# Reshaping a nanobody against the ribonuclease VapC

A glutamate sits on a loop just past the end of a helix in VapC, a bacterial ribonuclease. In the starting model, a nanobody surrounds it with arginines and phenylalanines while reaching across the neighboring helices.

The target sequence: MNVVDTSGWLAYFAGEPNAKHFAPALQTPQELVVPTVTLYEVFKVVLRESSESAALQAVAAMQKGTVVDLSPKLALAASKLSLQHALPMADAIILATAQAFEATLWTQDAHFKGLDGVKYVVKK

The starting nanobody: QVQLQESGGGLVQAGGSLRLSCAGSGRLSDMDGLAWFRQAPGKEREFVSSINSLYDLIVYRDSVKGRFTIARDNAANAVYLQMNSLKPEDTAVYYCAARDLLENKRYWGQGTQVTVSS

Structure prediction before any mutation:
Amino acid sequence: MNVVDTSGWLAYFAGEPNAKHFAPALQTPQELVVPTVTLYEVFKVVLRESSESAALQAVAAMQKGTVVDLSPKLALAASKLSLQHALPMADAIILATAQAFEATLWTQDAHFKGLDGVKYVVKK
Amino acid sequence: QVQLQESGGGLVQAGGSLRLSCAGSGRLSDMDGLAWFRQAPGKEREFVSSINSLYDLIVYRDSVKGRFTIARDNAANAVYLQMNSLKPEDTAVYYCAARDLLENKRYWGQGTQVTVSS
């Protein structure tokens, strides 16, 4: 199972240098878990930087994976991860979701560097 | 604290079936996730299947989907992996795992060998 954070999705959609690192996980939607907070972040960025039409296309592609909401227990787990690892709220929710599904978290966000279950690549 | 013990491994011909069992010393119904992983010689341990109790979802690695079925039995305090249409590439040590999200703990079993011959 795989989770890709907002940074990985945006790199993939924009064709950034690291897009090929994220592509295997994103092209296997049967093994992909998508936290709803990642939908929020990707939609917001694409809406700001492009158009609503492009943002809707981006989240439609994301929804080919298994979309999961923030549950009460997952929210509590994310709060503990946020304090333990000094993670912003969205990052902590994404990490907690990956842990709940025994998923590998793919990212280029340095907040995740060195954390268990994370495959981090330096943004170029 | 949870202790896990796998059983049901063995040697089977390609196309055959096996049923793995995992017994817990603590209540597995209290765990947020129950999973099977496997590790072939010289490879990293890989995800096979899980039951996610937060969302009542069952997930499978794509290569086993339609062939393997994960199930739990709360009365027996056990989780099972039914493996059908076995292939030589399914040969591995299979591990049971349980996740406690709030304690940030994952418990592992000791593993059971599955060998699929042609």

Numbering runs sequentially along each chain rather than following an antibody scheme. All structures and shifts in binding here are computed, not measured.

That glutamate is target E102, which forms salt bridges with binder R99 and R106 in CDR3. CDR2 covers target F101 and the stretch around V68, while the CDR3 leucines lie along the helix bearing target K73 and K80. Each candidate is compared with the working design, the best so far.

## N52F

Putting phenylalanine at binder position 52 is predicted to impair binding severely. The original CDR2 asparagine hydrogen-bonds to the backbone of target A100 and touches F101. With F52, the complex cannot be modelled reliably. The ring cannot make that bond and may be too large for the space.

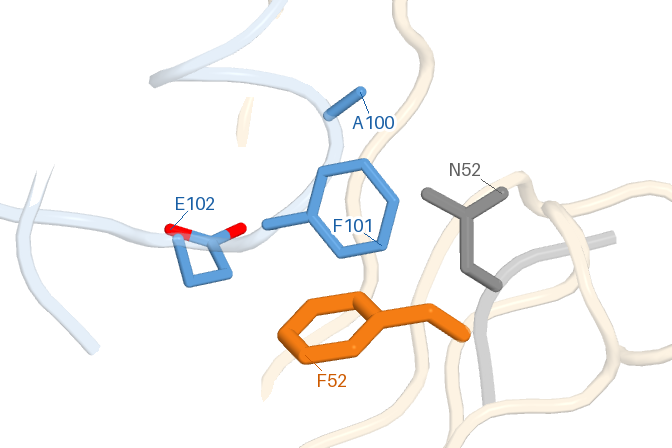
Binder N52F is shown near target A100, F101 and E102, with the old side chain gray, the new one orange and target residues blue. Only one of the repeated predictions is pictured each time, with dashes for its possible hydrogen bonds; the description keeps to bonds found in a majority of the models.

## L101Y and R106K

This pair of CDR3 changes is predicted to bind much worse. Binder L101 nestles among target L74, A77, Q99 and A100, whereas tyrosine holds only A100, adding a hydrogen bond to its backbone. K106 preserves the salt bridge to target E102. Lost hydrophobic contact is a plausible cause, though the changes are not separated here.

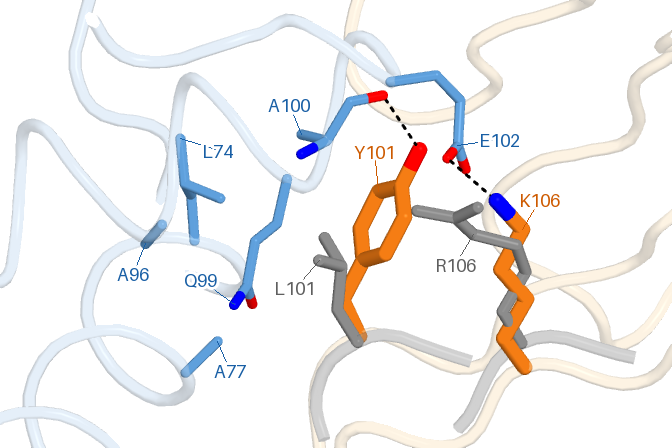
Binder L101Y and R106K appear with target L74, A77, A96, Q99, A100 and E102.

## R99S

With R99S in CDR3, predicted binding falls sharply. The binder's arginine pairs with target E102, and serine has neither its charge nor its reach. No dependable binding arrangement emerges, suggesting that this salt bridge helps anchor the nanobody.

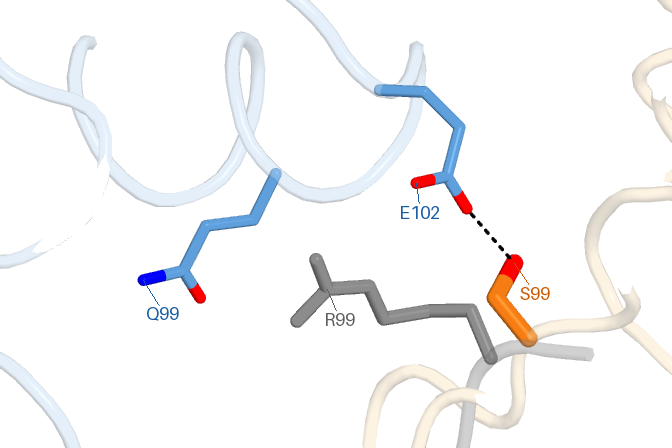
Binder R99S is drawn beside target Q99 and E102.

## L54V

Shortening binder L54 to valine in CDR2 is predicted to improve binding. Leucine presses against target K73 and L74, while valine only grazes them and S71. Elsewhere, binder N104 gains a hydrogen bond to target Q84. A smaller side chain may let the nanobody settle more comfortably. L54V enters the working design.

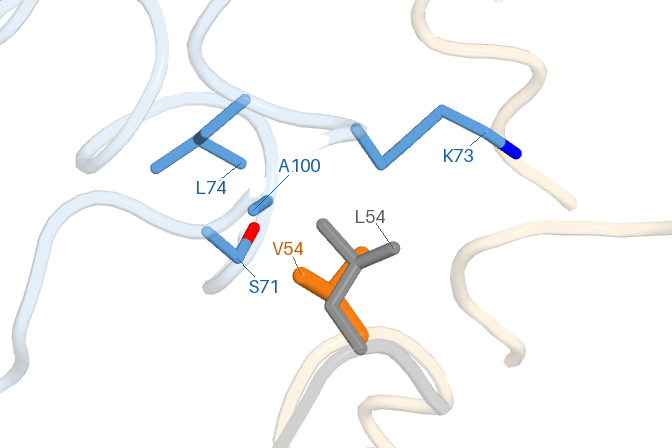
Binder L54V sits near target S71, K73, L74 and A100.

## N104L

The N104L candidate is predicted to bind better. This CDR3 position trades its hydrogen bond with target Q84 for contact with K80 and L81. Leucine probably suits the greasy surface formed by L81 and the lysine's hydrocarbon stem, and an exposed hydrogen bond may be cheap to give up. The working design now carries L54V and N104L.

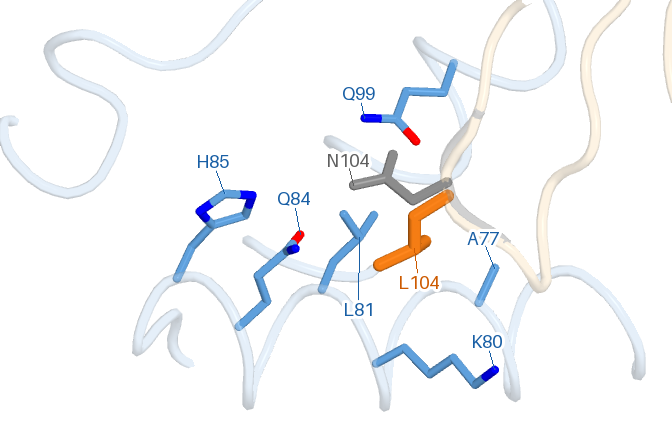
Binder N104L is shown with target A77, K80, L81, Q84, H85 and Q99.

## Y55W and R106K

Together, Y55W in CDR2 and R106K in CDR3 are predicted to impair binding. Tryptophan keeps the tyrosine's hydrogen bond to the target D69 backbone, but its other contacts shift from D69 and S71 toward T97 and A100. Binder N52 loses its hold on target A100 and F101.

Meanwhile, binder R106 bridges target E102 and D116 in the working design, and lysine retains only E102. Either the bulkier ring or the reduced charge pairing could be responsible.

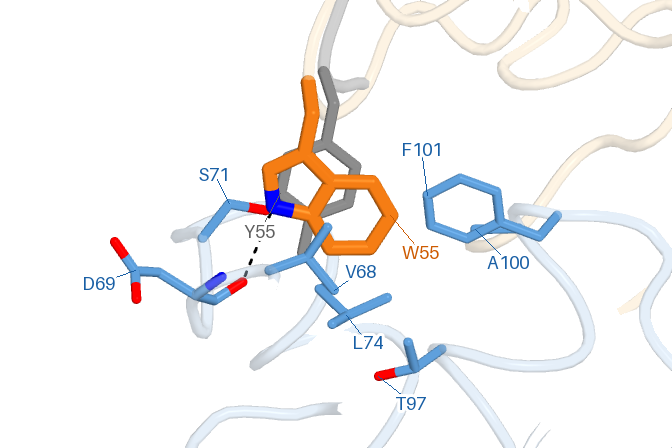
Binder Y55W is drawn among target V68, D69, S71, L74, T97, A100 and F101.

## L101I and L104P

Combining L101I and L104P in CDR3 is predicted to make binding far worse. Binder L101 now touches target Q99 and A100, and isoleucine leaves Q99 for K73, L74 and A77. Proline gives up the contact with target K80 and L81, and binder R106 loses its bridge to D116. Proline may distort the loop, but isoleucine's share of the loss is unknown.

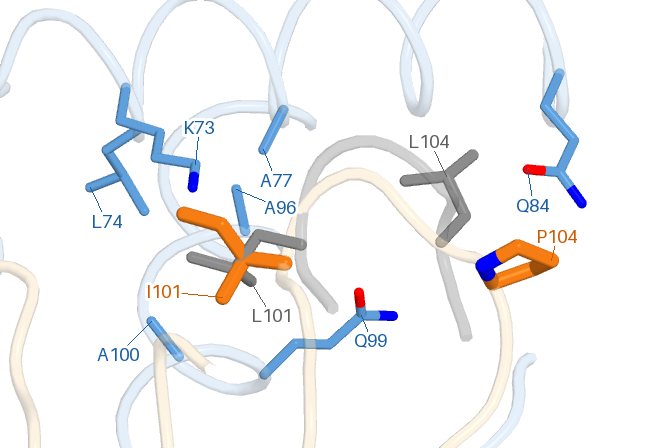
Binder L101I and L104P appear with target K73, L74, A77, Q84, A96, Q99 and A100.

## E103L

E103L is predicted to leave binding about the same. Neither side chain at this binder CDR3 position touches the target consistently, so the added hydrophobic surface presumably finds no partner. Binder Y55 and V59 lose some contact, with target D69 and F101 respectively, at little apparent cost. The working design keeps E103.

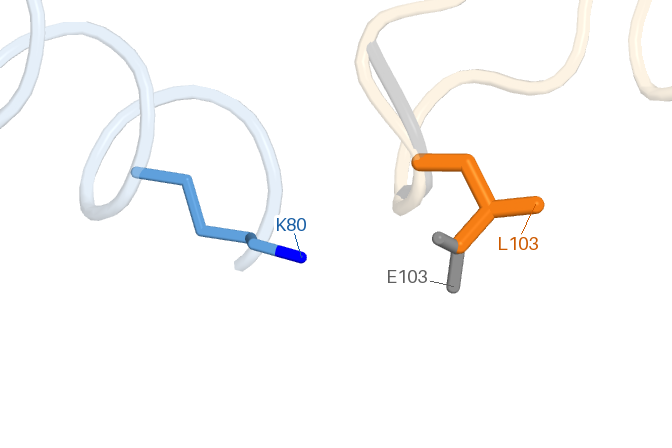
Binder E103L is shown near target K80.

## R106T

Replacing binder R106 with threonine is predicted to impair binding greatly. The salt bridges to target E102 and D116 give way to a hydrogen bond with E102. Binder L101 picks up target K73 and L74, but F47, Y55 and V59 all lose contacts. This acidic patch appears to favor a long, positively charged partner.

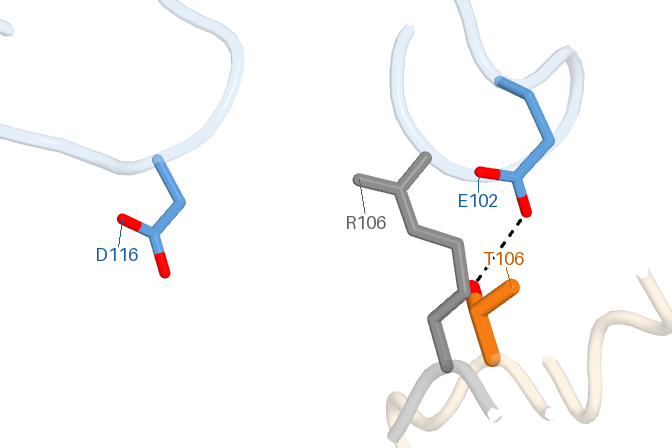
Binder R106T is drawn with target E102 and D116.

## L57I and R99K

The candidate with L57I in CDR2 and R99K in CDR3 is predicted to bind far worse. Isoleucine meets target F101 just as leucine does. Binder R99, however, bonds to the target Q99 backbone as well as pairing with E102, and lysine merely brushes those residues. Binder L101 also slips from Q99 toward L74 and A77.

R99K is the likelier cause, although it is not tested alone. Arginine's broad guanidinium group can serve several partners more readily than lysine's amine.

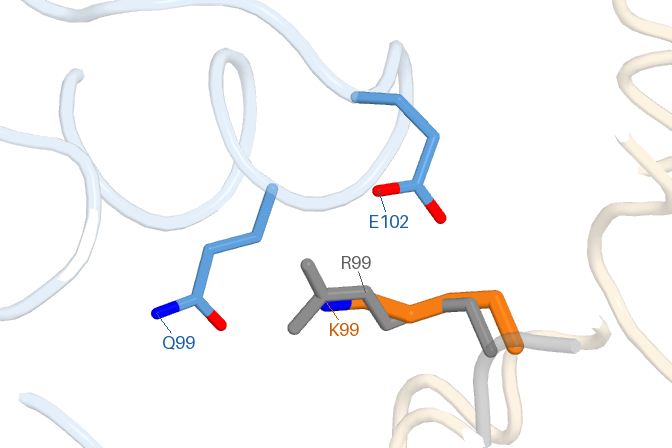
Binder R99K sits beside target Q99 and E102.

## N52Y and L102H

A large drop in predicted binding follows N52Y in CDR2 and L102H in CDR3. In the working design, binder N52 bonds to the target A100 backbone. Binder L102 lies against target K73, L76 and A77, with its backbone bonded to K80. The candidate has no trustworthy modelled position. Since N52F alone has a similar effect, a ring at 52 could be enough, leaving histidine's role unresolved.

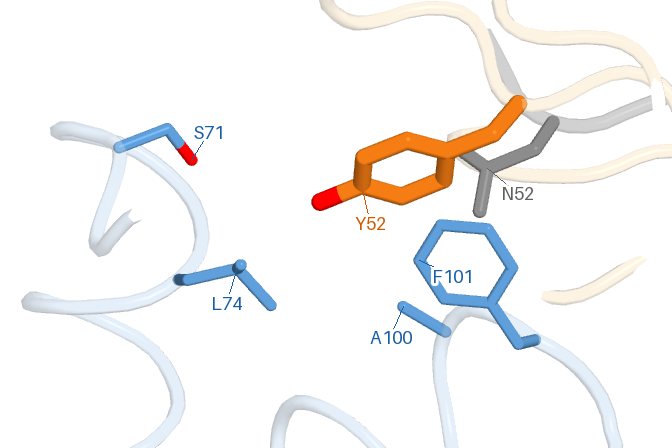
Binder N52Y is shown with target S71, L74, A100 and F101.

## L57K

Lysine at binder position 57 makes little difference to predicted binding. It keeps the leucine's contact with target F101 and also reaches T66. Its hydrocarbon stem can probably stand in for leucine while the charge stays near water. The working design is unchanged.

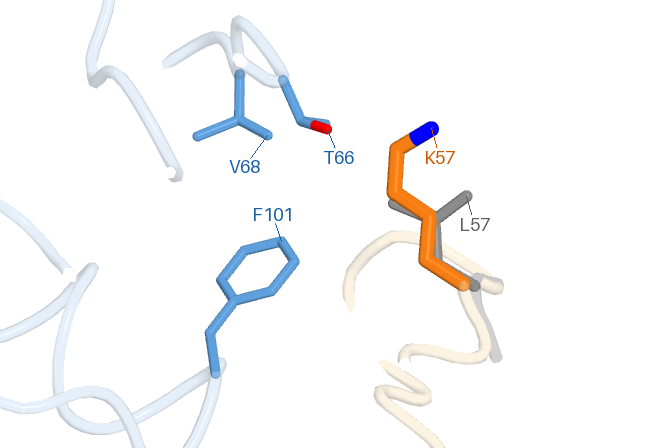
Binder L57K appears near target T66, V68 and F101.

## S53T

The S53T candidate is predicted to bind about as well as the working design. Neither serine nor threonine at this binder CDR2 position makes lasting contact with the target, so the extra methyl seems to have little to act on. S53 stays.

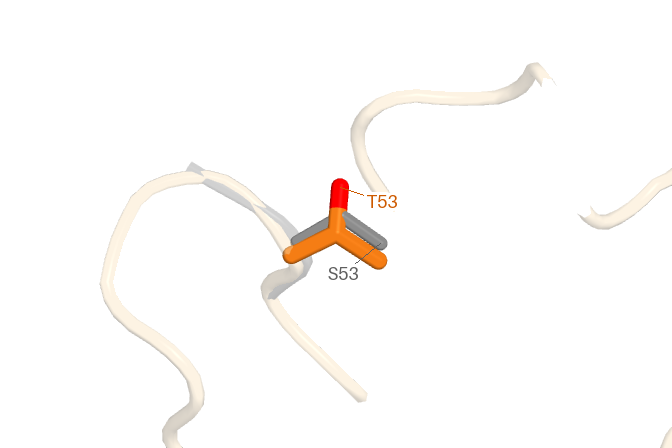
Binder S53T is shown with no target residue close enough to draw.

## G33V and L57K

Pairing G33V in CDR1 with L57K in CDR2 is predicted to improve binding. Binder G33 has no persistent target contact, whereas valine rests against target A100 and E102. K57 maintains contact with target F101, though binder N52 no longer touches that ring.

Because L57K alone is about neutral, the gain probably comes from valine filling a gap. Both changes join L54V and N104L in the working design.

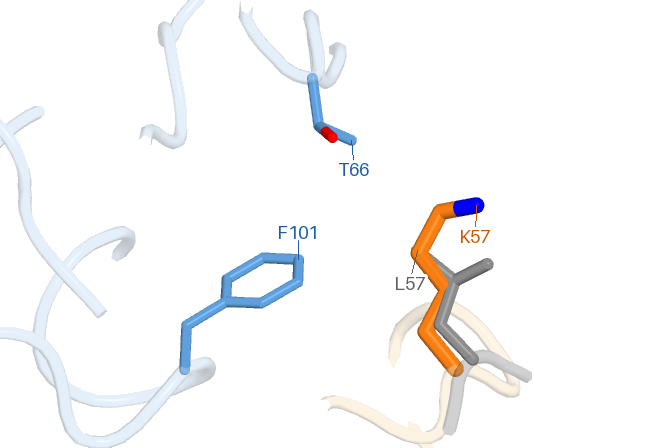
Binder L57K is drawn beside target T66 and F101.

## V54W

Tryptophan at binder position 54 is predicted to bind much worse. Where valine skims target S71 and K73, the large ring leans on K73, L74 and A100. Neighboring binder Y55 loses its bond to the target D69 backbone and its contact with S71 and L74. With valine also outperforming leucine, bulk here seems to interfere with how CDR2 sits.

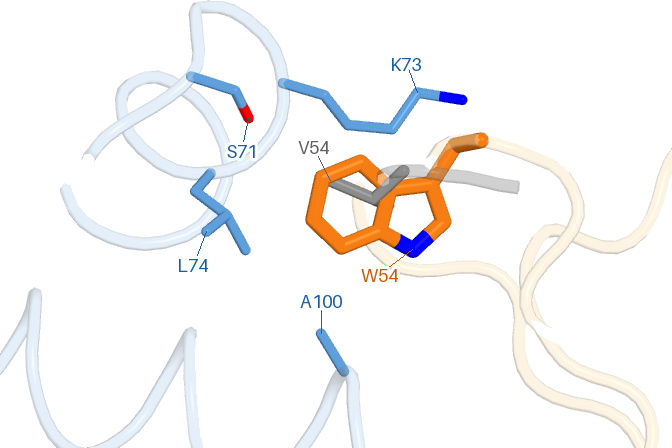
Binder V54W is shown among target S71, K73, L74 and A100.

## L101Q

The lone change L101Q is predicted to impair binding heavily. Glutamine adds a hydrogen bond to the target A100 backbone but gives up the leucine's contact with Q99, and binder L102 loses target A77. As with tyrosine earlier, a new hydrogen bond does not appear to replace a well-fitted leucine.

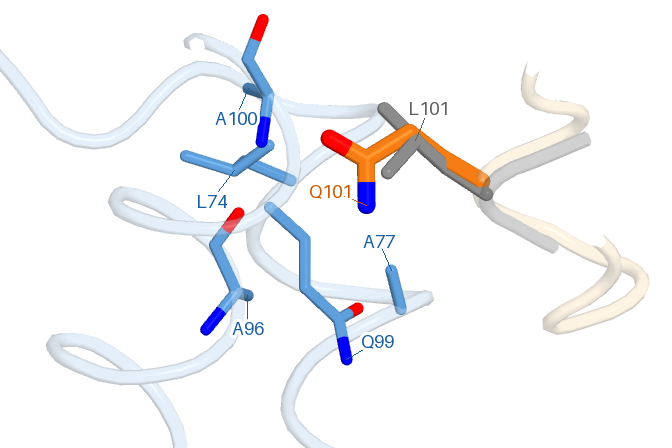
Binder L101Q appears with target L74, A77, A96, Q99 and A100.

## Y55I

Predicted binding suffers badly with Y55I. The binder's tyrosine spans target V68, S71, L74 and F101 and hydrogen-bonds to the D69 backbone. Isoleucine reaches only F101, and binder K57 loses its own contact with that residue. Hydrophobicity alone seems insufficient where a long ring with a hydrogen-bond donor fits.

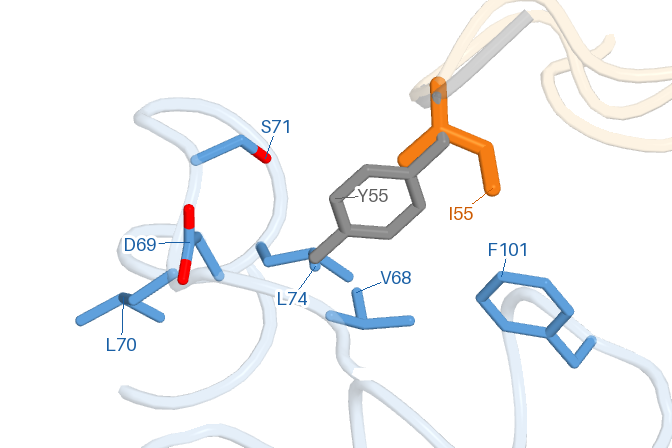
Binder Y55I is drawn among target V68, D69, L70, S71, L74 and F101.

## S50D and L101Y

S50D in CDR2 together with L101Y in CDR3 is predicted to bind far worse. Binder S50 lightly touches target F101, and binder L101 sits against target Q99 and A100. Afterward, the model cannot place the nanobody with any certainty. Aspartate may be unwelcome beside a hydrophobic ring, and tyrosine may fit poorly, but neither effect is isolated.

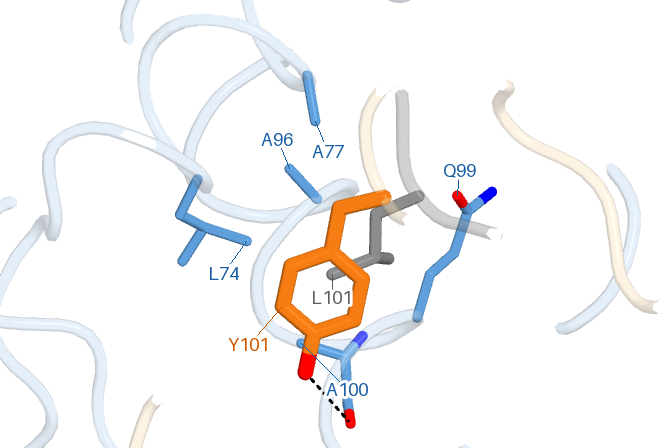
Binder L101Y is shown near target L74, A77, A96, Q99 and A100.

## The finished design

The best design carries G33V, L54V, L57K and N104L. It is predicted to bind far better than the starting nanobody, and its interface is modelled with confidence.

The final sequence: QVQLQESGGGLVQAGGSLRLSCAGSGRLSDMDVLAWFRQAPGKEREFVSSINSVYDKIVYRDSVKGRFTIARDNAANAVYLQMNSLKPEDTAVYYCAARDLLELKRYWGQGTQVTVSS

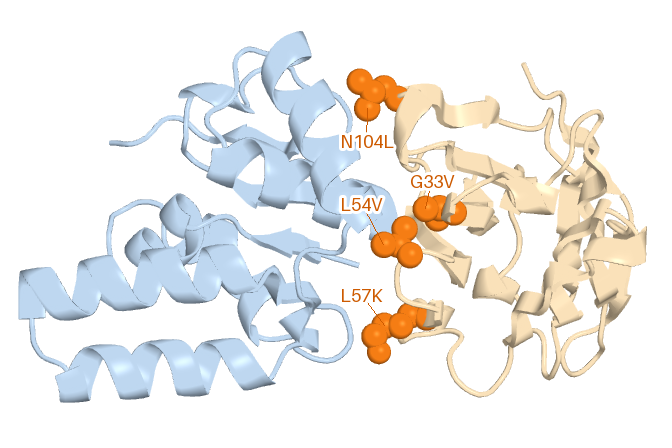
The whole final complex shows the target in pale blue and the binder in pale orange, with side chains that differ from the start as orange spheres.

## What VapC wants from a binder

The predictions favor arginines at binder positions 99 and 106, both pairing with target E102, with R99 also holding the Q99 backbone and R106 reaching D116. Short polar replacements fare badly, and lysine, tried only alongside other changes, keeps less of this network.

In CDR2, they favor a compact asparagine at 52 for the target A100 backbone and tyrosine at 55 for the D69 backbone and the hydrophobic surface beside it. Valine is preferred at 54 and appears to fill useful space at 33 in CDR1. Along the target helices, leucine is favored at binder 101 and 104. L102 and the salt bridge from binder D32 to target K73 also persist, though neither is tested alone.

Binder positions 53, 57 and 103 tolerate the single changes tried. The predictions argue against aromatic bulk at 52 or 54, removing the ring at 55, and trading the leucine at 101 for a polar side chain, even one that gains a hydrogen bond.